Antibody Fv variants against a Flavobacteriia WG repeat-containing protein

The target was a WG repeat-containing protein from Flavobacteriia, or possibly one domain of it: MKKYLLLLLLSVSLNGMAQEKNHYKKVFNYGEYKTDWALVQNITGTYGFINKEGKEVVPAIYLKIYPFETHKNKKYALIKNVAGAYGFIDENGQEAVKAIYWKKEEATQQLTMLTKK

The starting Fv, numbered sequentially along each chain, was: VH: EVQLVQSGAEVKKPGESLKISCKGSGYTLDDQIIGWVRQMPGKGLEWMGIIDLDDSFSRYSPSFQGQVTISADKSITTAYLQWSSLKASDTAMYYCARRGVKEPNPFAYWGQGTLVTVSS VL: DIVMTQTPLSSPVTLGQPASISCRSSQSLVDIGGQTYLSWLQQRPGQPPRLLIYKVSNRASGVPDRFSGSGAGTDFTLKISRVEAEDVGVYYCMQNIQLPYTFGGGTKVEIK

Modelled complex:
Amino acid sequence: MKKYLLLLLLSVSLNGMAQEKNHYKKVFNYGEYKTDWALVQNITGTYGFINKEGKEVVPAIYLKIYPFETHKNKKYALIKNVAGAYGFIDENGQEAVKAIYWKKEEATQQLTMLTKK
Amino acid sequence: EVQLVQSGAEVKKPGESLKISCKGSGYTLDDQIIGWVRQMPGKGLEWMGIIDLDDSFSRYSPSFQGQVTISADKSITTAYLQWSSLKASDTAMYYCARRGVKEPNPFAYWGQGTLVTVSS
Amino acid sequence: DIVMTQTPLSSPVTLGQPASISCRSSQSLVDIGGQTYLSWLQQRPGQPPRLLIYKVSNRASGVPDRFSGSGAGTDFTLKISRVEAEDVGVYYCMQNIQLPYTFGGGTKVEIK
């Protein structure tokens, strides 16, 4: 209620941007993983990505996000969720391989099958 | 078989430091995520935090952030829980736990527990 | 934080009869990949907790068929079809969809 009232009364867009950044423990440099994306760390230590507009393109819910690697001329990043399961995200931030595999090799095998064409 | 063996029971006074350990064996996984759970006498389970032994990066429950230190020595597959200054309210059973090969739960396997008693 | 609420707090049951334990979460336990990370733990007197059920309905290794889990979204149930003496203890639900991991308050199963 007070947040809504402040935004309505003051019309301060900087206040909204500051609140988004203050929800992360850390915001890393843009472009280190993917152009126009910054790795972010939640206050509980989980990772996601934001774009240049500050919107979450990957929710900050992963225990680990690995660097993007080329697989058959497309890039994918290995991820590990809070249950400890592995999957892959694509360059759109979607789980191209769902995080349900307990071994990295199993998730990688699924990525290989997905990119077989 | 996965096993977690914890260090023995401790009787301490308020203000003393303490470091208890959880040693894993029988693992077949690439990664080792060890969690710590507190159980106060007669009470339920409270998650304290986890550590990934591969990079020694710890994550804490907000209730325990700044109250304890979780660390690891990956060369001996051991996680630690440490207090710099114990309080009487730290009297509890402390468990470590980790995930299994088939079970997508970070609390699939449990140590035997370490009873910590803090009294004057 | 996701609050996990268990009922009943205590479940006295006649040997050989069924027991049913309810767990409700304050928000959905379905993750972005469509998986539901709700687990059940058993703690026998004087022992560490033991994983019984993971991902709602999957029994962990060595868990007898009399234990079954069900539910969806925010409402979950653990059933023991025929309670045996060795089933005495406290049962906890827990979520591992997000940090912090959280447990229910526990349900004590005892033979009356």

All structures and effects on binding described here were computed, and none was measured.

The first variant, VH Phe107Arg in CDR-H3, was predicted to bind far worse than the start. The phenylalanine had made no consistent contact with the target, yet with arginine the Fv could no longer be placed reliably. The contacts did not explain this, though an aromatic residue at the base of CDR-H3 often supports the loop and its packing against VL.

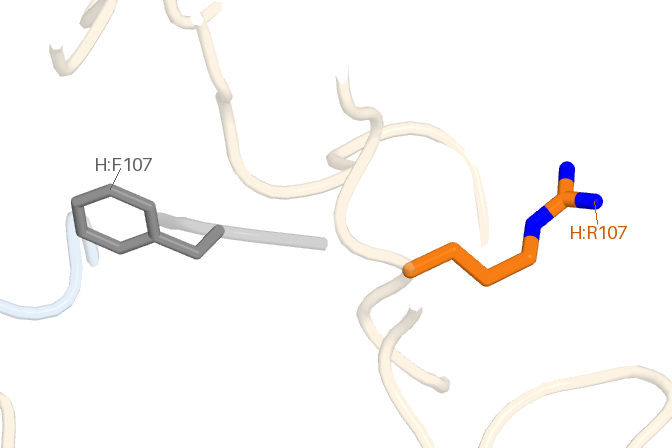
VH Phe107Arg is overlaid on the earlier pose, with the old side chain gray and the new one orange; target residues, blue in other close-ups, are too distant to appear. These views use one predicted model apiece and draw its polar contacts as dashes; the text counts only contacts that most of the models share.

Pairing VL Gly33Arg in CDR-L1 with VL Leu99Asn in CDR-L3 was predicted to destabilize the complex severely. The glycine had only grazed the target's Glu95 and Lys98, while the leucine had rested against its Thr46 and Val82. No convincing binding mode emerged. Either a bulky cation near that lysine or the loss of nonpolar packing could have been responsible.

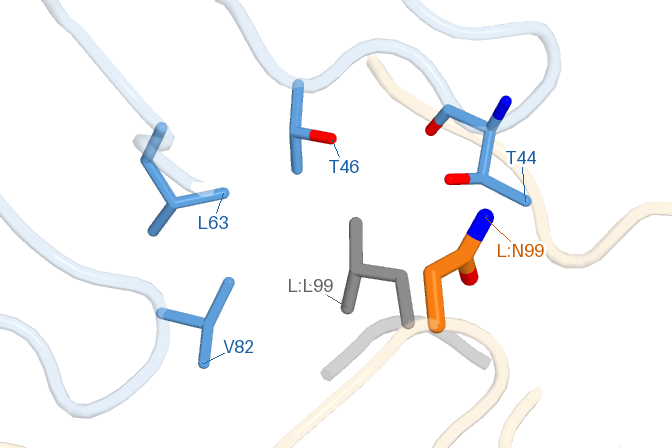
VL Leu99Asn is overlaid on the earlier pose beside target Thr44, Thr46, Leu63 and Val82.

VH Asn105Val in CDR-H3 was predicted to improve binding, and this variant became the running best. The asparagine had lightly touched target Ala83. Valine brushed both Ala83 and Trp102 of the target, and the neighbouring VH Pro106 now packed against that alanine. A small nonpolar side chain probably suited this hydrophobic patch better than an amide.

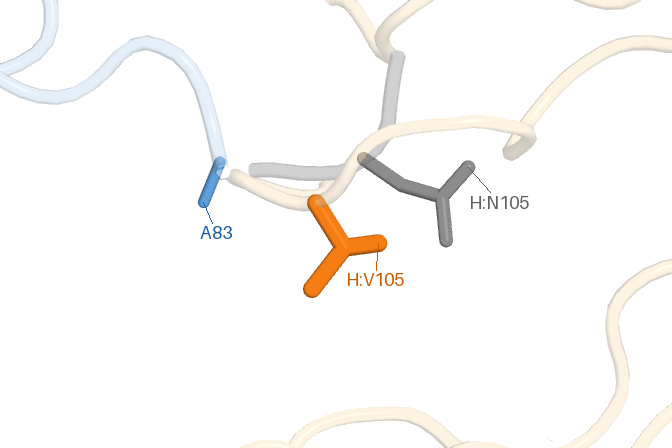
VH Asn105Val is shown with target Ala83.

With that valine carried forward, the adjacent swap VH Pro104Tyr was predicted to be very harmful. The proline had lain against target Trp102, and the tyrosine variant gave no dependable pose. Proline restricts the backbone as well as offering a compact packing surface, so a large aromatic replacement may have upset both loop shape and fit.

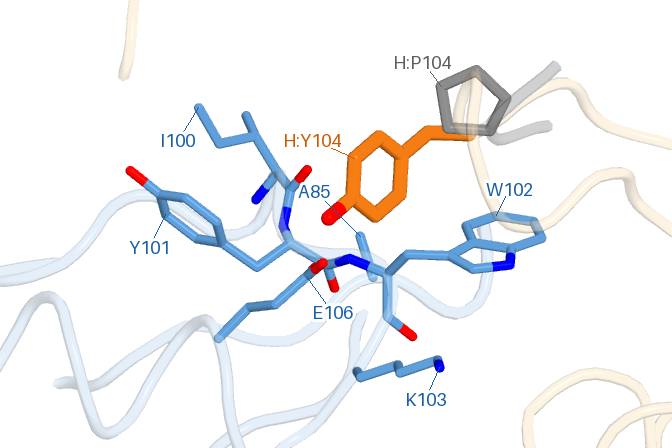
VH Pro104Tyr is overlaid on the earlier pose near target Ala85, Ile100, Tyr101, Trp102 and Lys103.

The variant combining VH Gln32Val in CDR-H1 and VH Asp52Asn in CDR-H2 was expected to be a much weaker binder. The glutamine had had no steady partner on the target, whereas the aspartate had formed a salt bridge with target Lys80. The new complex could not be modelled with confidence. Losing the charge was a plausible cause, but neither swap was tested alone.

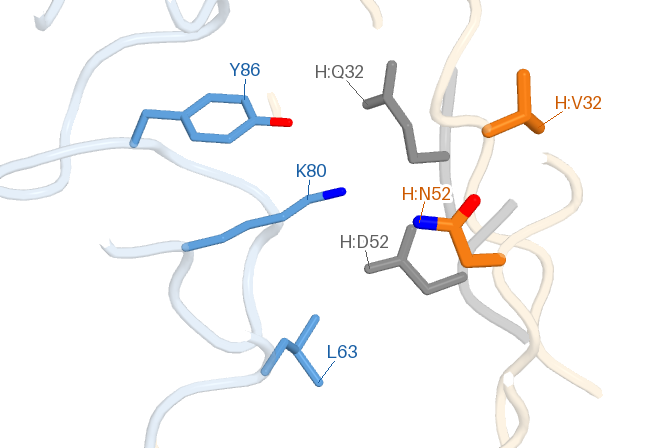
VH Asp52Asn and VH Gln32Val are overlaid on the earlier pose with target Leu63, Lys80 and Tyr86.

VL Ile32Glu in CDR-L1 was predicted to impair binding. Isoleucine had packed against target Glu95, but glutamate only skimmed the target's Pro59, Gly93 and Gln94, and VH Pro106 lost its contact with target Ala83. Repulsion between the carboxylates may have pushed the new side chain away from the old site.

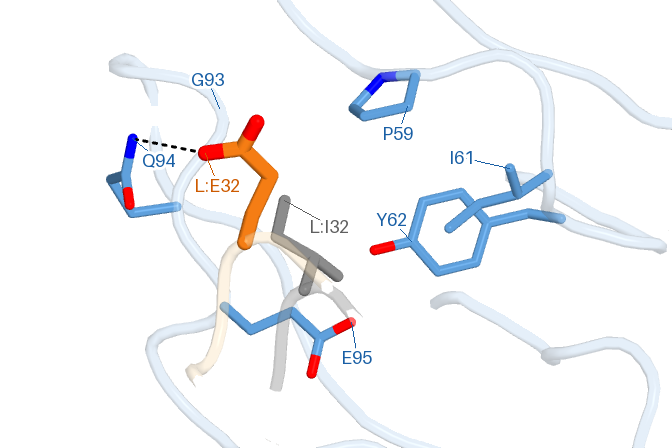
VL Ile32Glu is shown among target Pro59, Ile61, Gly93, Gln94 and Glu95.

In CDR-H3, VH Arg99Tyr was predicted to destabilize the complex. Although close to the like charge of target Lys80, the arginine had hydrogen-bonded to the backbone of target Gly84 and Trp102 and packed against the tryptophan. Tyrosine lay against target Ala83, Gly84 and Trp102 and bonded to the backbone of target Val82 instead. The broader packing apparently did not make up for the arginine's particular hydrogen bonds.

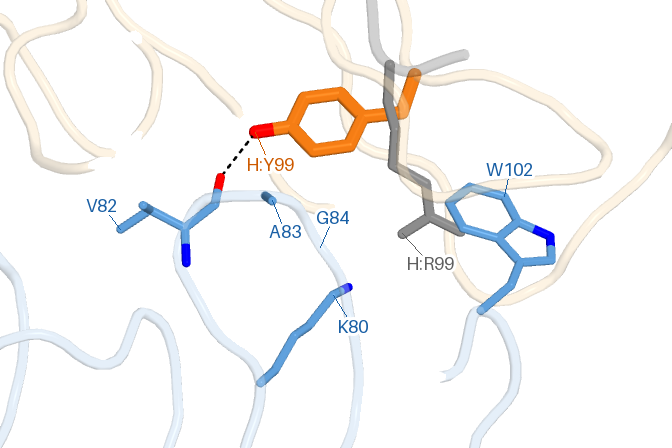
VH Arg99Tyr is shown with target Lys80, Val82, Ala83, Gly84 and Trp102.

A variant with VH Arg99Leu and, in CDR-L1, VL Asp31Arg was predicted to bind worse than the running best. Leucine packed against target Ala83, but its side chain could not replace the lost hydrogen bonds, and VH Pro106 came away from that alanine. The new VL arginine leaned on target Asn81, which the aspartate had hardly reached. The result fitted a need for arginine at VH 99, although the VL swap may have contributed.

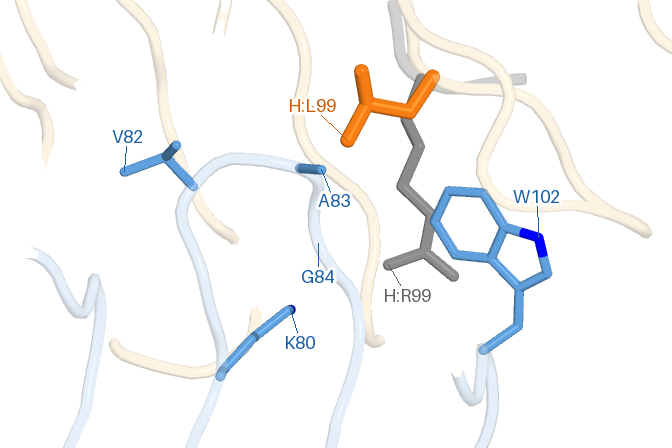
VH Arg99Leu is shown beside target Lys80, Val82, Ala83, Gly84 and Trp102.

VL Leu99Tyr was predicted to impair binding greatly. In the running best, this leucine nestled against the target's Thr44, Thr46 and Val82, and with tyrosine the placement of the Fv became uncertain. These short, branched residues seemed to offer room for an aliphatic side chain but not for a long, rigid phenol.

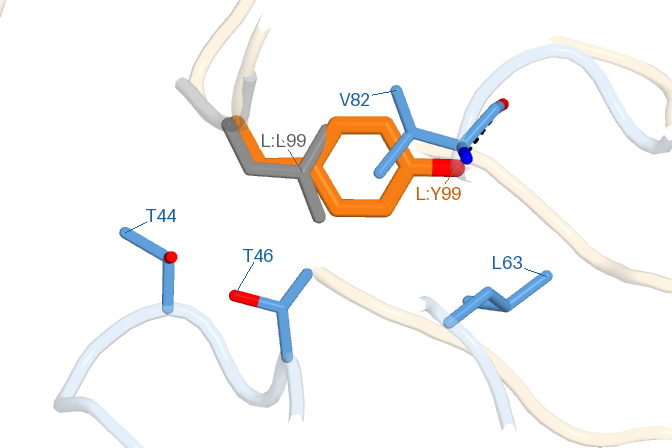
VL Leu99Tyr is shown with target Thr44, Thr46, Leu63 and Val82.

VH Arg99Tyr returned together with VH Glu103Asp, also in CDR-H3, and the pair was predicted to be harmful. Tyrosine again bonded to the backbone of target Val82, and it packed along target Val82, Ala83, Gly84 and Trp102. Either acid at VH 103 made only glancing contact with the tryptophan, while VH Pro104 gained packing against target Ala85. Once more, extra packing appeared to be a poor exchange for the arginine's bonds.

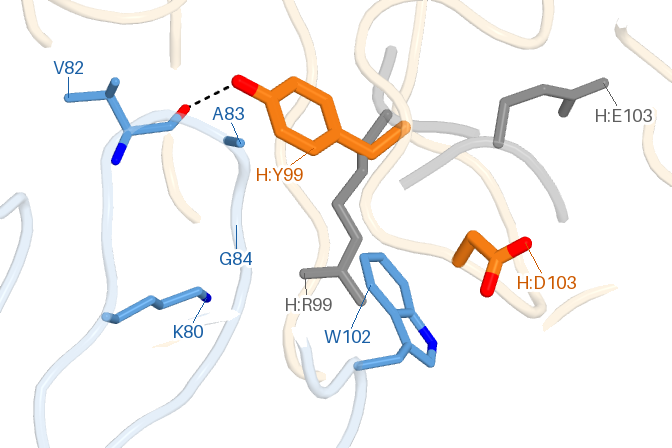
VH Arg99Tyr and VH Glu103Asp are shown with target Lys80, Val82, Ala83, Gly84 and Trp102.

VL Gly33Asn was predicted to stabilize the complex greatly, and it joined VH Asn105Val in the running best. Where glycine had scarcely met the surface, asparagine hydrogen-bonded to target Glu95 and packed against target Lys98 and Ile100. Elsewhere, the backbone of VH Glu103 gained a hydrogen bond to target Trp102, and VL Asn96 gained one to the backbone of target Ala83, although VH Pro106 no longer packed there. The short amide probably filled unused space and helped seat the other loops.

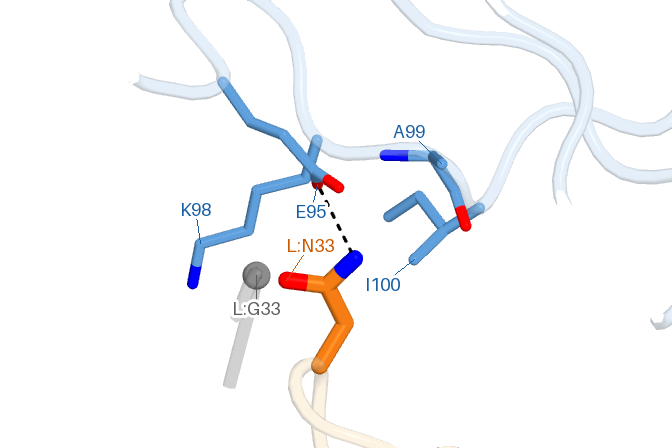
VL Gly33Asn is shown with target Glu95, Lys98, Ala99 and Ile100.

On this new background, VL Leu99Asn alone was expected to give a far weaker binder. Asparagine found a hydrogen bond to the backbone of target Thr44 but gave up the leucine's packing against target Thr46 and Val82. The salt bridge from VH Asp31 to target Lys80 also disappeared. Taken with the tyrosine variant, this suggested that the site needed both the size and the nonpolar character of leucine.

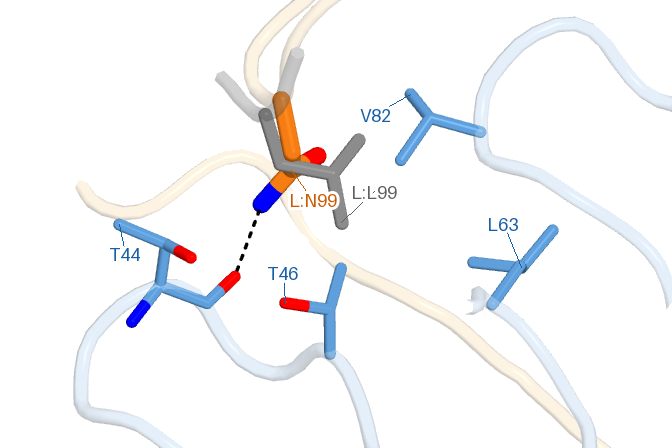
VL Leu99Asn is shown among target Thr44, Thr46, Leu63 and Val82.

The VL Asn33Met variant was predicted to bind much worse. It removed the amide that had bonded to target Glu95 and rested against target Lys98 and Ile100, and it yielded no reliable pose. Methionine is longer and its side chain cannot donate a hydrogen bond, so merely occupying this space was apparently not enough.

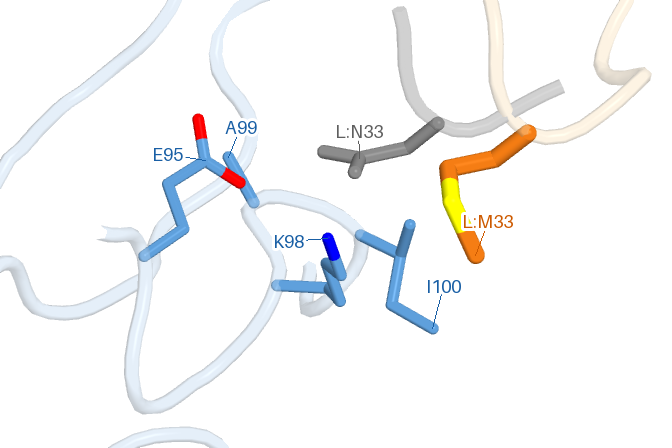
VL Asn33Met is shown beside target Glu95, Lys98, Ala99 and Ile100.

VH Phe57Glu in CDR-H2 and VL Ile97Thr in CDR-L3 were together predicted to be helpful, and both were kept. Glutamate preserved the phenylalanine's packing against target Tyr47 and added a hydrogen bond to it, while threonine, like isoleucine, only brushed target Val82. VH Ile50 lost its packing against target Leu63, and VH Arg99 no longer sat close to target Lys80. The new bond and reduced repulsion could explain the gain, but the swaps were not separated.

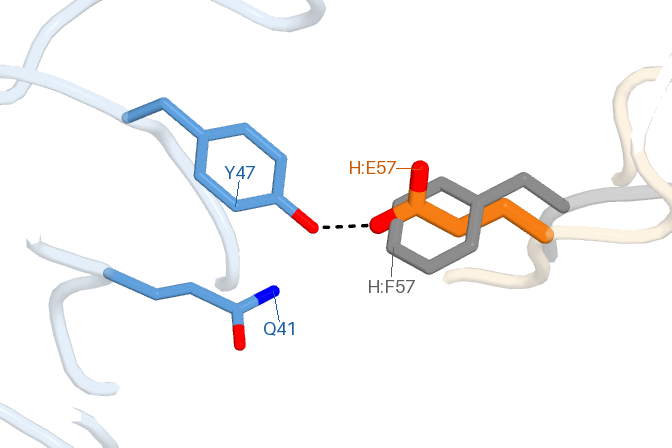
VH Phe57Glu is shown with target Gln41 and Tyr47.

The best design overall carried VH Phe57Glu, VH Asn105Val, VL Gly33Asn and VL Ile97Thr. Its interface was modelled with confidence, and it was predicted to bind far better than the start.

Its sequence was: VH: EVQLVQSGAEVKKPGESLKISCKGSGYTLDDQIIGWVRQMPGKGLEWMGIIDLDDSESRYSPSFQGQVTISADKSITTAYLQWSSLKASDTAMYYCARRGVKEPVPFAYWGQGTLVTVSS VL: DIVMTQTPLSSPVTLGQPASISCRSSQSLVDINGQTYLSWLQQRPGQPPRLLIYKVSNRASGVPDRFSGSGAGTDFTLKISRVEAEDVGVYYCMQNTQLPYTFGGGTKVEIK

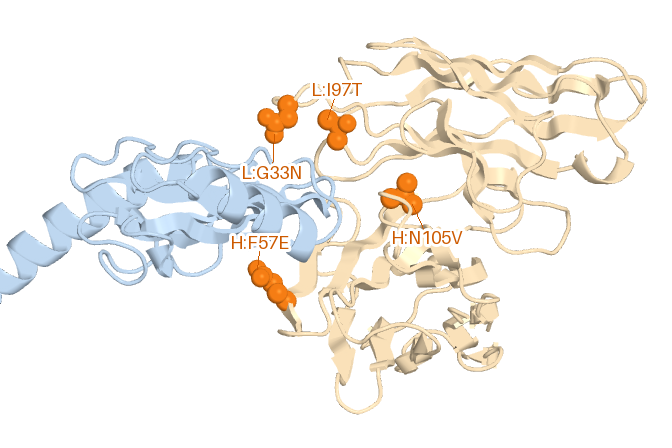
The whole final complex is shown with the target pale blue, the binder pale orange and the side chains that differ from the start as orange spheres.

Against this target, the predictions favored arginine at VH 99 to bond to the backbone of target Gly84 and Trp102, with proline at VH 104 and a small nonpolar residue at VH 105 beside the tryptophan. They favored leucine at VL 99 against target Val82, and a short hydrogen-bond donor, asparagine, at VL 33 facing target Glu95. Acidic side chains completed the modelled interface, with VH Asp31 and VH Asp52 at target Lys80, VH Asp55 at target Lys64 and VH Glu57 at target Tyr47, though none of these was tested in isolation.

The predictions argued against trading the hydrogen bonds of VH Arg99 for packing, and against tyrosine at VH 104, tyrosine or asparagine at VL 99, methionine at VL 33 and an acid at VL 32 near target Glu95. They also favored keeping phenylalanine over arginine at VH 107, even though that residue made no steady contact with the target.